# Substitutions in a minibinder against a sensor histidine kinase

The target was a sensor histidine kinase from Gammaproteobacteria, possibly a single domain of the full protein. Its site comprised several helices and neighbouring loops, where hydrophobic patches lay among polar and charged side chains.

Target sequence: GIVKSVKQLGRADIRLDEEVDLNSTINRALALLQSDLRRVSVRMRPGSLPIIKGSQTEWVQVWINLIKNACDAMAQTTEPTIDIQTRCSRQRLYVTVANNGPEIDEATRRKIFQPSFTTKKEGPSFGLGLGLAIVKRIVSGYGGTVAVKSDQDKTIFRIKLPVEGYHGETEHHLRG

Starting minibinder, 63 residues: SDENRKKIKKAYRRMSRVERAFKRALKEMNKEGASDEEKEELYFYFQTIFVKFMLFIFQILNS

Folding the sequences together gives this model.
């Protein structure tokens, strides 16, 4: 039926055996979101990263979701700012995406990555609050984690993953 | 170029069809009481298609 057809089309667009430069995928996401970022001050602080095995499309997806989340959070912020930093240390890749929007309270932080967390109104983000669940899905598939810290000054999403990248022995479709 | 304009137009038509299919699929899932996890999976695949479309358009415009 139609549900299966959409899933099959999406699976066909995923290539988990590509060489991925995370800095490049971040820059692609920023370029795609230029209109959304018109009033936002963006700082990109790239570190030297190894190439990892995985899907370029999936990592662009991660950054789009994180950046759109930041834009939504900063809708009422006077001088909205996004800071993106990447680095590699001791066989791990680290990426932070920070924004200066309002603090996210602890109760919300505990639920923000859940698929059932859909308190957002319809907005520029199709899928209404599902974007962070998608980030967690993709990052977890690479053996990584995503976390959030937030205070009155900034909110920081931090991704941590091993340098090996995608290393599943099974077929690259059927991501859970 | 005229060839690039044709490629972009064709890609937009395809993406429009995919978007309509996704909306119908989501309606069907809601009617059947699908879980949030099931709907997130559908959205993940739709997003993949959409991101690939955006990258294709960007590449043509910057070639």
């Amino acid at each position: 039926g139609i549900v299966k057809s959409v899933k099959q089309l999406g699976r066909a667009d995923i290539r988990l055996d590509e060489e991925v430069d995370l800095n490049s995928t971040i820059n692609r996401a920023l370029a795609l979101l230029q209109s959304d970022l018109r009033r936002v001050s963006v700082r990109m602080r790239p570190g030297s990263l190894p190439i990892i095995k995985g899907s370029q499309t999936e990592w662009v997806q991660v950054w789009i979701n994180l950046i759109k989340n930041a834009c939504d959070a900063m809708a009422q912020t006077t001088e909205p700012t996004i800071d993106i930093q990447t680095r590699c240390s001791r066989q791990r890749l680290y990426v932070t995406v920070a924004n200066n929007g309002p603090e996210i309270d602890e109760a919300t932080r505990r639920k923000i990555f859940q698929p059932s967390f859909t308190t957002k109104k319809e907005g520029p983000s199709f899928g209404l609050g599902l974007g962070l669940a998608i980030v967690k899905r993709i990052v977890s598939g690479y053996g990584g984690t995503v976390a959030v810290k937030s205070d009155q000054d900034k909110t920081i999403f931090r991704i941590k993953l091993p340098v090996e990248g995608y290393h599943g022995e099974t077929e690259h479709h059927l991501r859970g | 170029s005229d060839e690039n304009r044709k490629k972009i137009k064709k890609a937009y038509r395809r993406m429009s069809r995919v978007e309509r299919a996704f909306k119908r699929a989501l309606k069907e899932m809601n009617k059947e009481g699908a879980s949030d996890e099931e709907k997130e999976e559908l959205y993940f695949y739709f997003q993949t298609i959409f991101v690939k479309f955006m990258l294709f358009i960007f590449q043509i415009l910057n070639s």

The binder initially met the target mainly through its second helix, which ran from target Pro115 and Arg137, past Gln61, to Ala31 and Leu32. Its first helix reached target Ile2, Val3 and Phe126. All structures and outcomes were computed predictions, and none was confirmed by experiment. Each variant was made from the best design so far and compared with it.

## The middle of the second helix and the adjoining first helix

The binder substitution p.Tyr43Phe was predicted to be tolerated, with no clear change from the starting design. Either ring rested against target Phe126 and Leu130, suggesting that the tyrosine hydroxyl added little on this hydrophobic patch. The substitution was not carried forward.

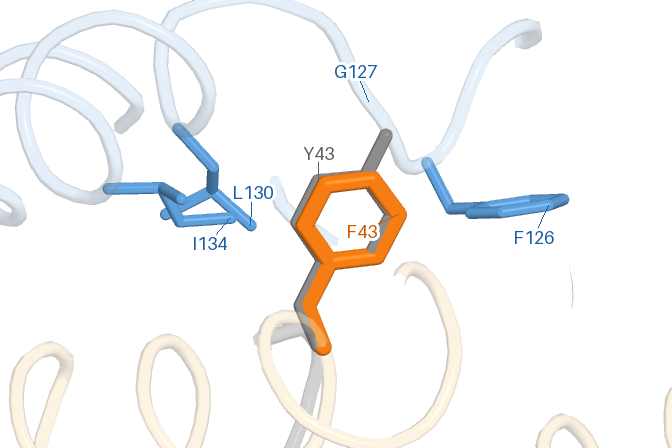
Binder p.Tyr43Phe, with the old side chain in gray, the new one in orange and target Phe126, Gly127, Leu130 and Ile134 in blue. Each close-up shows one of several predicted models, with close polar atoms joined by dashes; some don't hold up in repeat predictions, and the text doesn't count them.

With p.Phe44Trp, the modelled interaction became much weaker. Binder Phe44 had lain among target Ile14, Gln61, Ile134, Arg137 and Ile138, with a backbone hydrogen bond to Gln61. Tryptophan kept the last three neighbours but lost Ile14 and Gln61, and binder Asp36 and Glu41 also lost contacts. The larger indole probably fitted this space poorly, and Phe44 was retained.

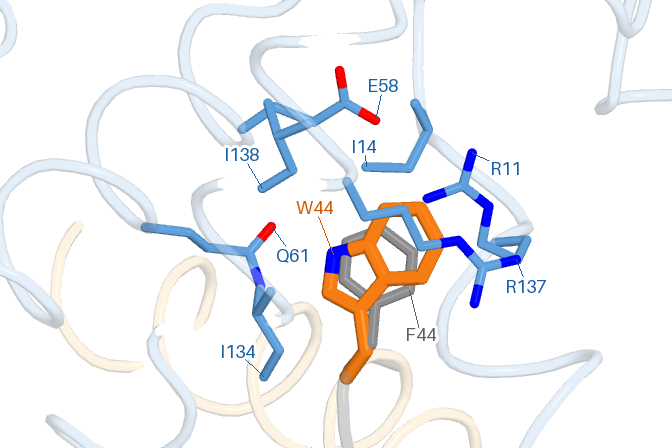
Binder p.Phe44Trp among target Ile14, Gln61, Ile134, Arg137 and Ile138.

In the first helix, p.Arg24Lys scored level with the starting design and was not kept. Both positively charged side chains only grazed target Ile2, consistent with a peripheral position. A hydrogen bond appeared between binder Tyr43 and the backbone of target Gly127, without evident benefit.

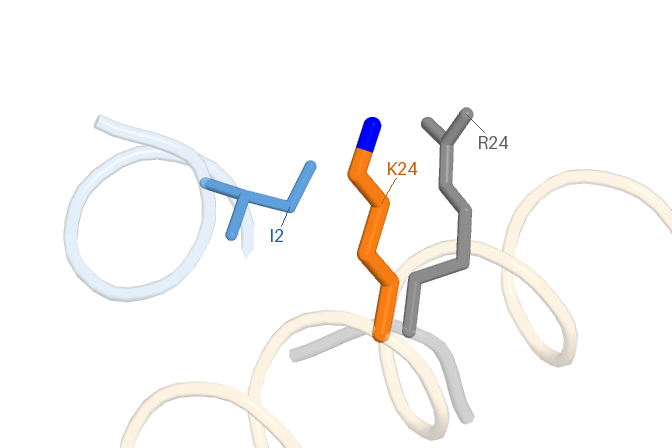
Binder p.Arg24Lys near target Ile2.

The variant combining p.Phe22Ile and p.Phe46Leu was far less likely to bind, by the model, and was discarded. Binder position 22 exchanged its contact with target Phe126 for one with Val6, while position 46, previously without a steady partner, met Phe126. Binder Asp36 and Glu37 both parted from target Pro115. Replacing two aromatic rings with smaller aliphatic groups may have altered how the helices sat, but the effects of the substitutions could not be separated.

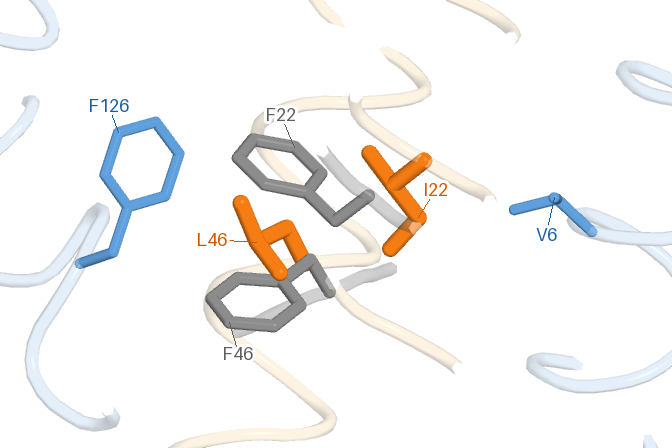
Binder p.Phe22Ile and p.Phe46Leu with target Val6 and Phe126.

Predicted affinity was lower after p.Tyr45Leu. Binder Tyr45 had stretched along target Lys7, Gly10, Arg11 and Ile14 and hydrogen-bonded to Arg11, whereas leucine reached only Val6 and Lys7. A shorter side chain with no polar tip seemed ill suited to this stretch, where a target helix gave way to a loop. The starting design remained the best design so far.

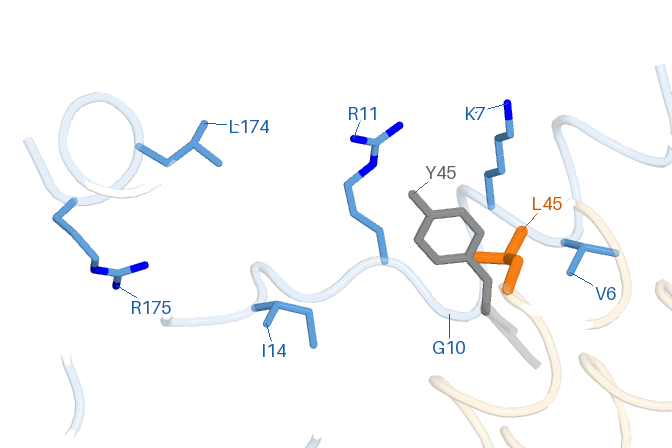
Binder p.Tyr45Leu beside target Val6, Lys7, Gly10, Arg11 and Ile14.

Together, p.Phe22Ile and p.Val51Phe were predicted to be severely damaging and were not adopted. The binder could no longer be placed reliably, so its new contacts were unknown. Binder Val51 had nestled against target Thr57, Val60 and Gln61, where a phenyl ring may have been too bulky. However, p.Phe22Ile, which removed a ring that had met target Phe126, was shared with the earlier damaging pair and could also have been responsible.

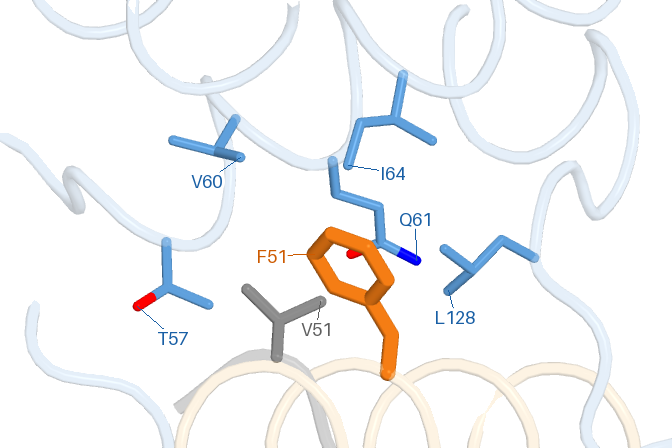
Binder p.Val51Phe with target Thr57, Val60, Gln61, Ile64 and Leu128.

## The two ends of the second helix

The p.Glu40Leu variant scored above the starting design. Binder Glu40 had touched target Pro115 and Ile134 and formed a salt bridge with Arg137. Leucine gave up that bridge, kept Pro115 and Ile134, and added Leu130 and Ala133. These surroundings were largely nonpolar, so covering them with a hydrocarbon side chain was probably worth more than the ion pair. This variant became the best design so far.

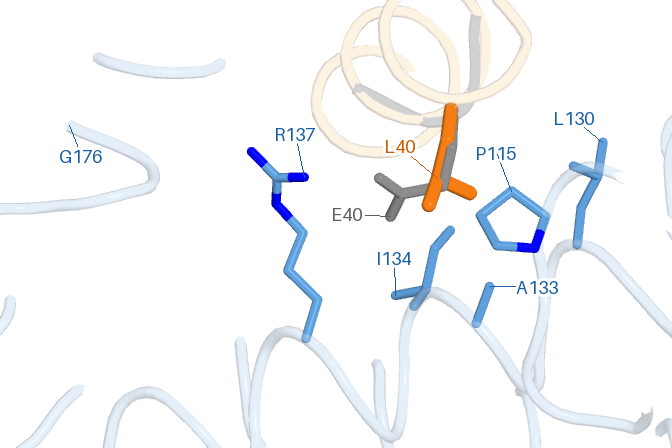
Binder p.Glu40Leu among target Pro115, Leu130, Ala133, Ile134 and Arg137.

At the far end of the helix, p.Phe58Gln left predicted affinity about the same. Binder Phe58 had covered target Ala31 and Leu32, and glutamine kept only Leu32. The aromatic ring thus appeared dispensable at this edge, although the substitution was not retained.

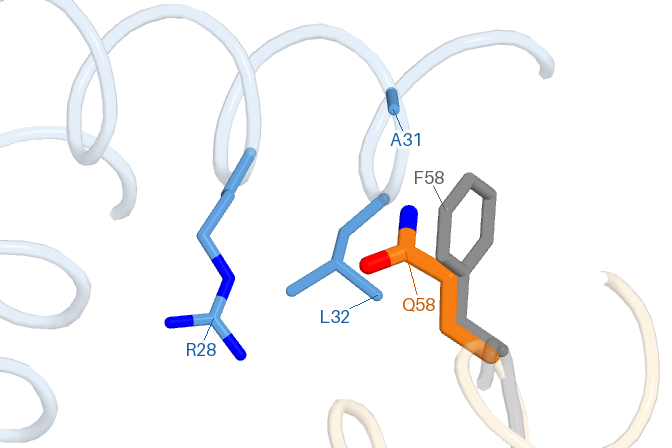
Binder p.Phe58Gln beside target Arg28, Ala31 and Leu32.

The modelled interaction was essentially unchanged by p.Lys39Met, which was also set aside. Neither lysine nor methionine made lasting contact with the target, which probably explained why removing the positive charge mattered so little.

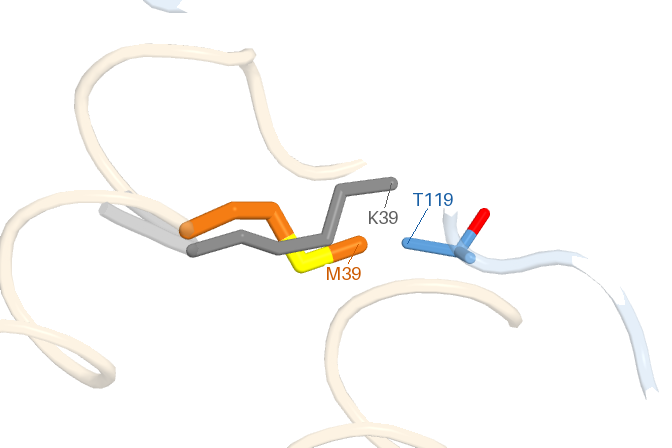
Binder p.Lys39Met with target Thr119.

Near the start of the helix, p.Asp36Glu was predicted to be neutral. The longer acidic side chain stayed against target Ser116 but left Pro115, and elsewhere binder Val51 gained target Phe126. The exact reach of the carboxylate seemed unimportant, and Asp36 was kept.

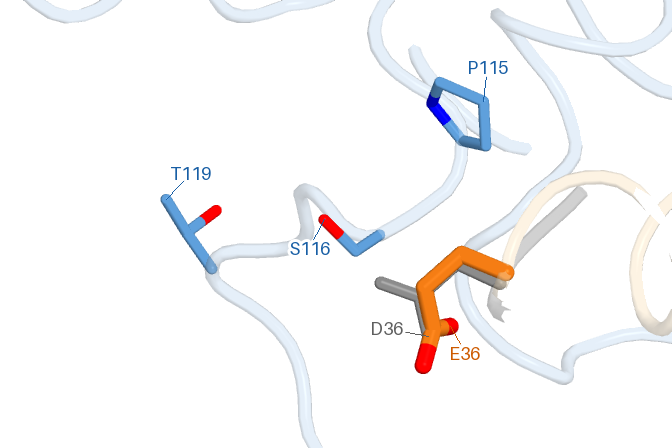
Binder p.Asp36Glu near target Pro115, Ser116 and Thr119.

A variant carrying p.Leu26Met and p.Glu41Asp scored alongside the best design so far and did not replace it. Binder position 26, in the first helix, had no consistent target partner before or after. Asp41 preserved the salt bridge that glutamate had made with target Lys7 and added one with Arg137. The extra pairing brought no clear gain, perhaps because water competes well for such charged groups.

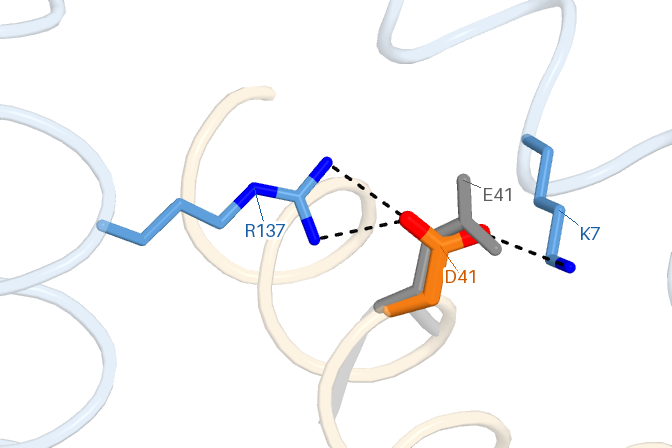
Binder p.Glu41Asp with target Lys7 and Arg137.

The pair p.Glu41Ser and p.Tyr43Asn was predicted to be tolerated, without advantage. Binder Ser41 only brushed target Lys7, and the salt bridge disappeared. Binder Tyr43, which in this background met target Phe126, Leu130 and Ile134, gave way to an asparagine touching Leu130 alone. Neither the bridge nor the ring appeared essential, though a new contact between binder Gln47 and target Ile134 may have compensated. Neither substitution was carried forward.

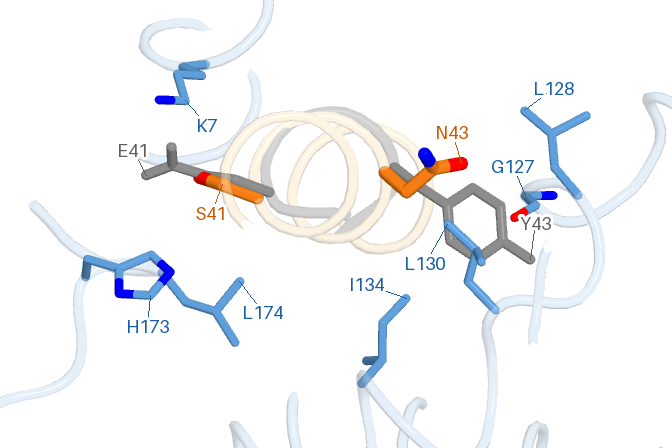
Binder p.Glu41Ser and p.Tyr43Asn with target Lys7, Leu128, Leu130 and Ile134.

With p.Phe58Met, the design was about as likely to bind, by the model, as before. The flexible methionine maintained contact with target Ala31 and Leu32 and also reached Arg28. As with glutamine, altered coverage of this edge made little difference, and binder Phe58 stayed.

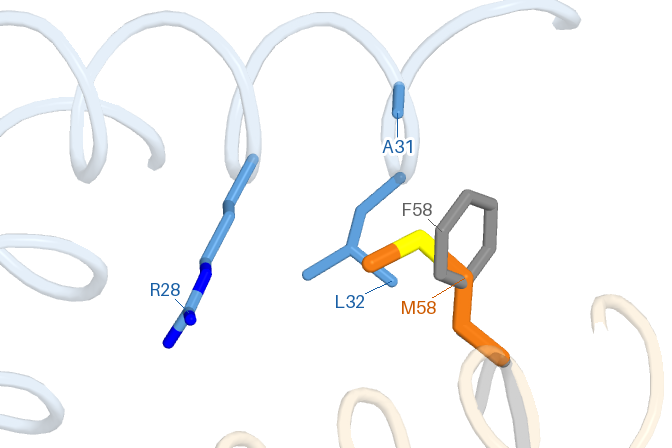
Binder p.Phe58Met beside target Arg28, Ala31 and Leu32.

## The face toward the target's amino-terminal helix and loop

Predicted affinity held steady with p.Ile49Met, which was not adopted. Methionine lay against target Leu9 and Gly10 just as isoleucine had, suggesting that either hydrophobic shape sufficed. Binder Lys52 gained a hydrogen bond to the backbone of target Asp13, to no apparent effect.

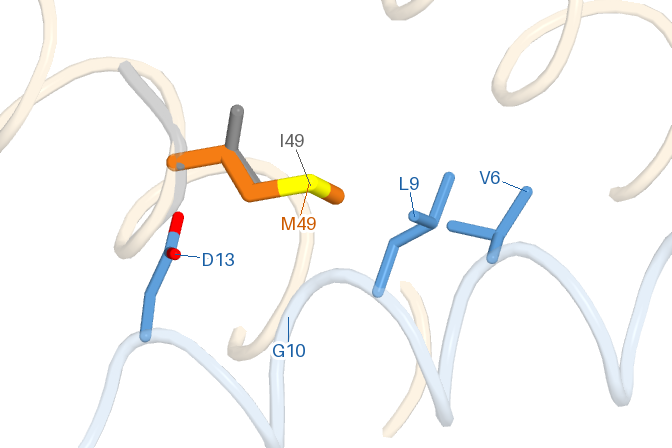
Binder p.Ile49Met near target Val6, Leu9, Gly10 and Asp13.

The charge reversal p.Lys52Glu scored about the same as the best design so far. Glutamate kept target Thr57 but lost Asp13, as might be expected between like charges. The binder also shifted on the target, and its Glu41 lost the salt bridge to target Lys7. The contacts did not explain why these losses cost so little. Lys52 was retained.

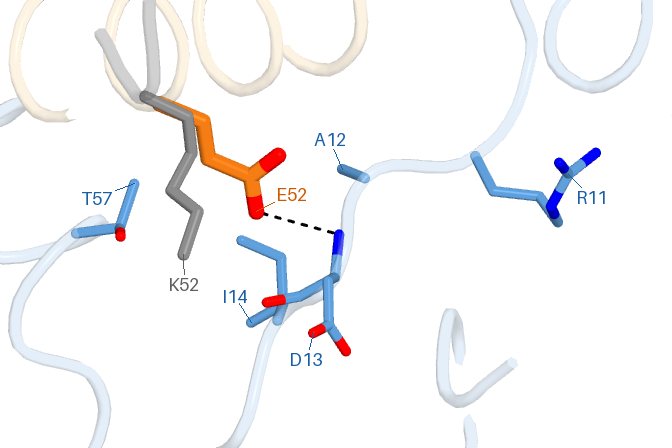
Binder p.Lys52Glu with target Ala12, Asp13, Ile14 and Thr57.

When p.Glu38Asn and p.Tyr45Lys were introduced together, the modelled interaction grew stronger. Binder Glu38 had lacked a steady partner, whereas Asn38 met target Ile2. Lys45 gave up the tyrosine's hydrogen bond to target Arg11, lay along Leu9 and Gly10, and hydrogen-bonded to the backbone of Val6 and Gly10. The binder settled into a different position, with its Ala25 moving from target Ile2 and Val3 to Ser5 and its Ala34 reaching Ile2.

Lysine can donate hydrogen bonds to the carbonyls exposed near the end of a helix. Like tyrosine, and unlike leucine, it offered length and a polar tip, a plausible account of all three residues at position 45. Neither substitution was tested alone, however, so the gain belonged to the pair. Both joined p.Glu40Leu in the best design so far.

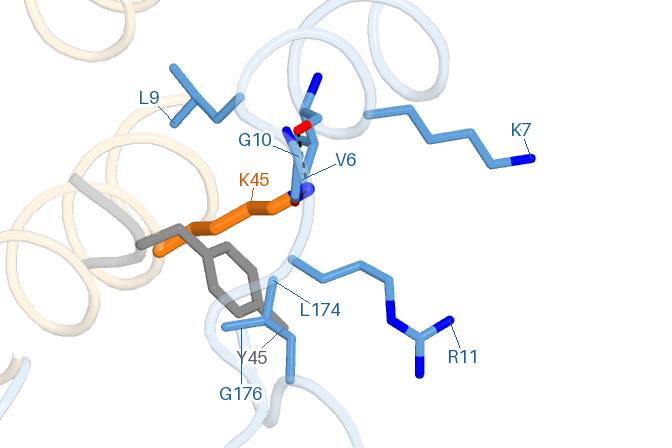
Binder p.Tyr45Lys beside target Val6, Lys7, Leu9, Gly10 and Arg11.

## The helical turns near target Gln61

The combination of p.Gln47Val and p.Val51Thr scored far below the best design so far and was discarded. Binder Gln47 had hydrogen-bonded to target Gln61 and Asn65 and touched Phe126 and Ile134. Valine, shorter and without an amide, merely touched Gln61. Thr51 kept the contacts of Val51 with target Thr57, Val60 and Gln61, but placed a hydroxyl where a methyl had been. Binder contacts with target Ile2 and Pro115 were lost as well. The missing hydrogen bonds offered a likely explanation, although partial burial of the hydroxyl could also have been costly, and neither substitution was isolated.

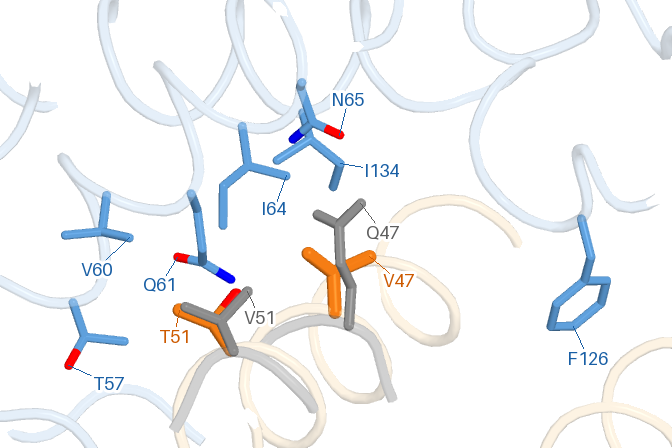
Binder p.Gln47Val and p.Val51Thr with target Thr57, Val60, Gln61, Asn65, Phe126 and Ile134.

The substitution p.Phe53Leu made no appreciable difference to predicted affinity and was not kept. Neither side chain engaged the target consistently. Elsewhere, the binder's first helix gained contacts with target Gln8 and Phe126, while binder Ala34 and Asn38 left target Ile2 and binder Phe44 lost its packing against Gln61. These changes may have offset one another.

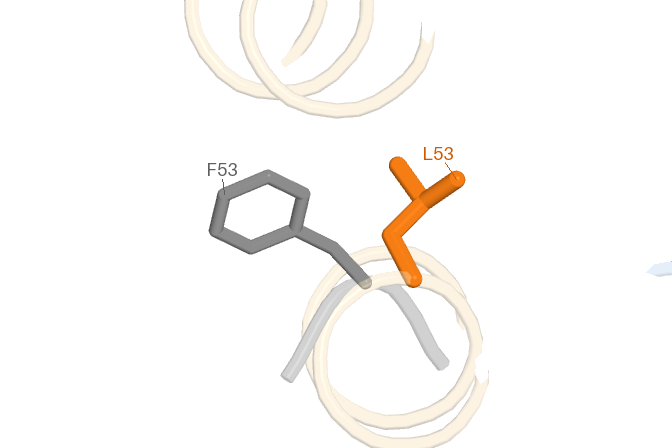
Binder p.Phe53Leu, with no target residue near enough to be drawn.

## The interface as a whole

The best design overall carried p.Glu38Asn, p.Glu40Leu and p.Tyr45Lys. It was more likely to bind, by the model, than the starting design, and its interface was predicted with confidence.

Final sequence: SDENRKKIKKAYRRMSRVERAFKRALKEMNKEGASDENKLELYFKFQTIFVKFMLFIFQILNS

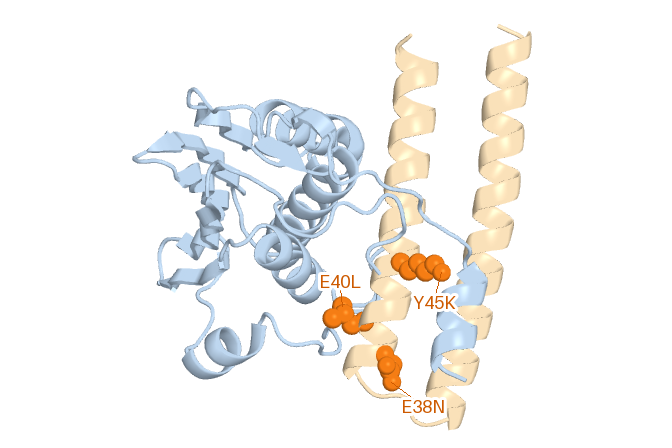
The whole final complex, with the target in pale blue, the binder in pale orange and the side chains that differ from the start as orange spheres.

The predictions favored a binder anchored by its second helix. At binder position 40 they preferred leucine to glutamate, facing the nonpolar surface around target Pro115 and Ala133. At position 44 they preferred phenylalanine to the bulkier tryptophan, between target Gln61, Ile134 and Ile138. Position 45 appeared to need a long side chain able to hydrogen-bond near the end of the target's first helix, and lysine accompanied by Asn38 fared best. On the evidence of paired substitutions only, the predictions also favored keeping the amide of binder Gln47 opposite target Gln61 and Asn65, the small nonpolar Val51 against target Val60, and the aromatic Phe22 and Phe46.

Binder positions 24, 26, 36, 39, 41, 43, 49, 52, 53 and 58 accepted the substitutions tried, and extra peripheral contacts or salt bridges brought no predicted advantage. The changes to avoid, by the model, were a larger ring at position 44, a short nonpolar residue at 45, and combinations that removed the ring at 22 or altered the polar and nonpolar pairing at 47 and 51.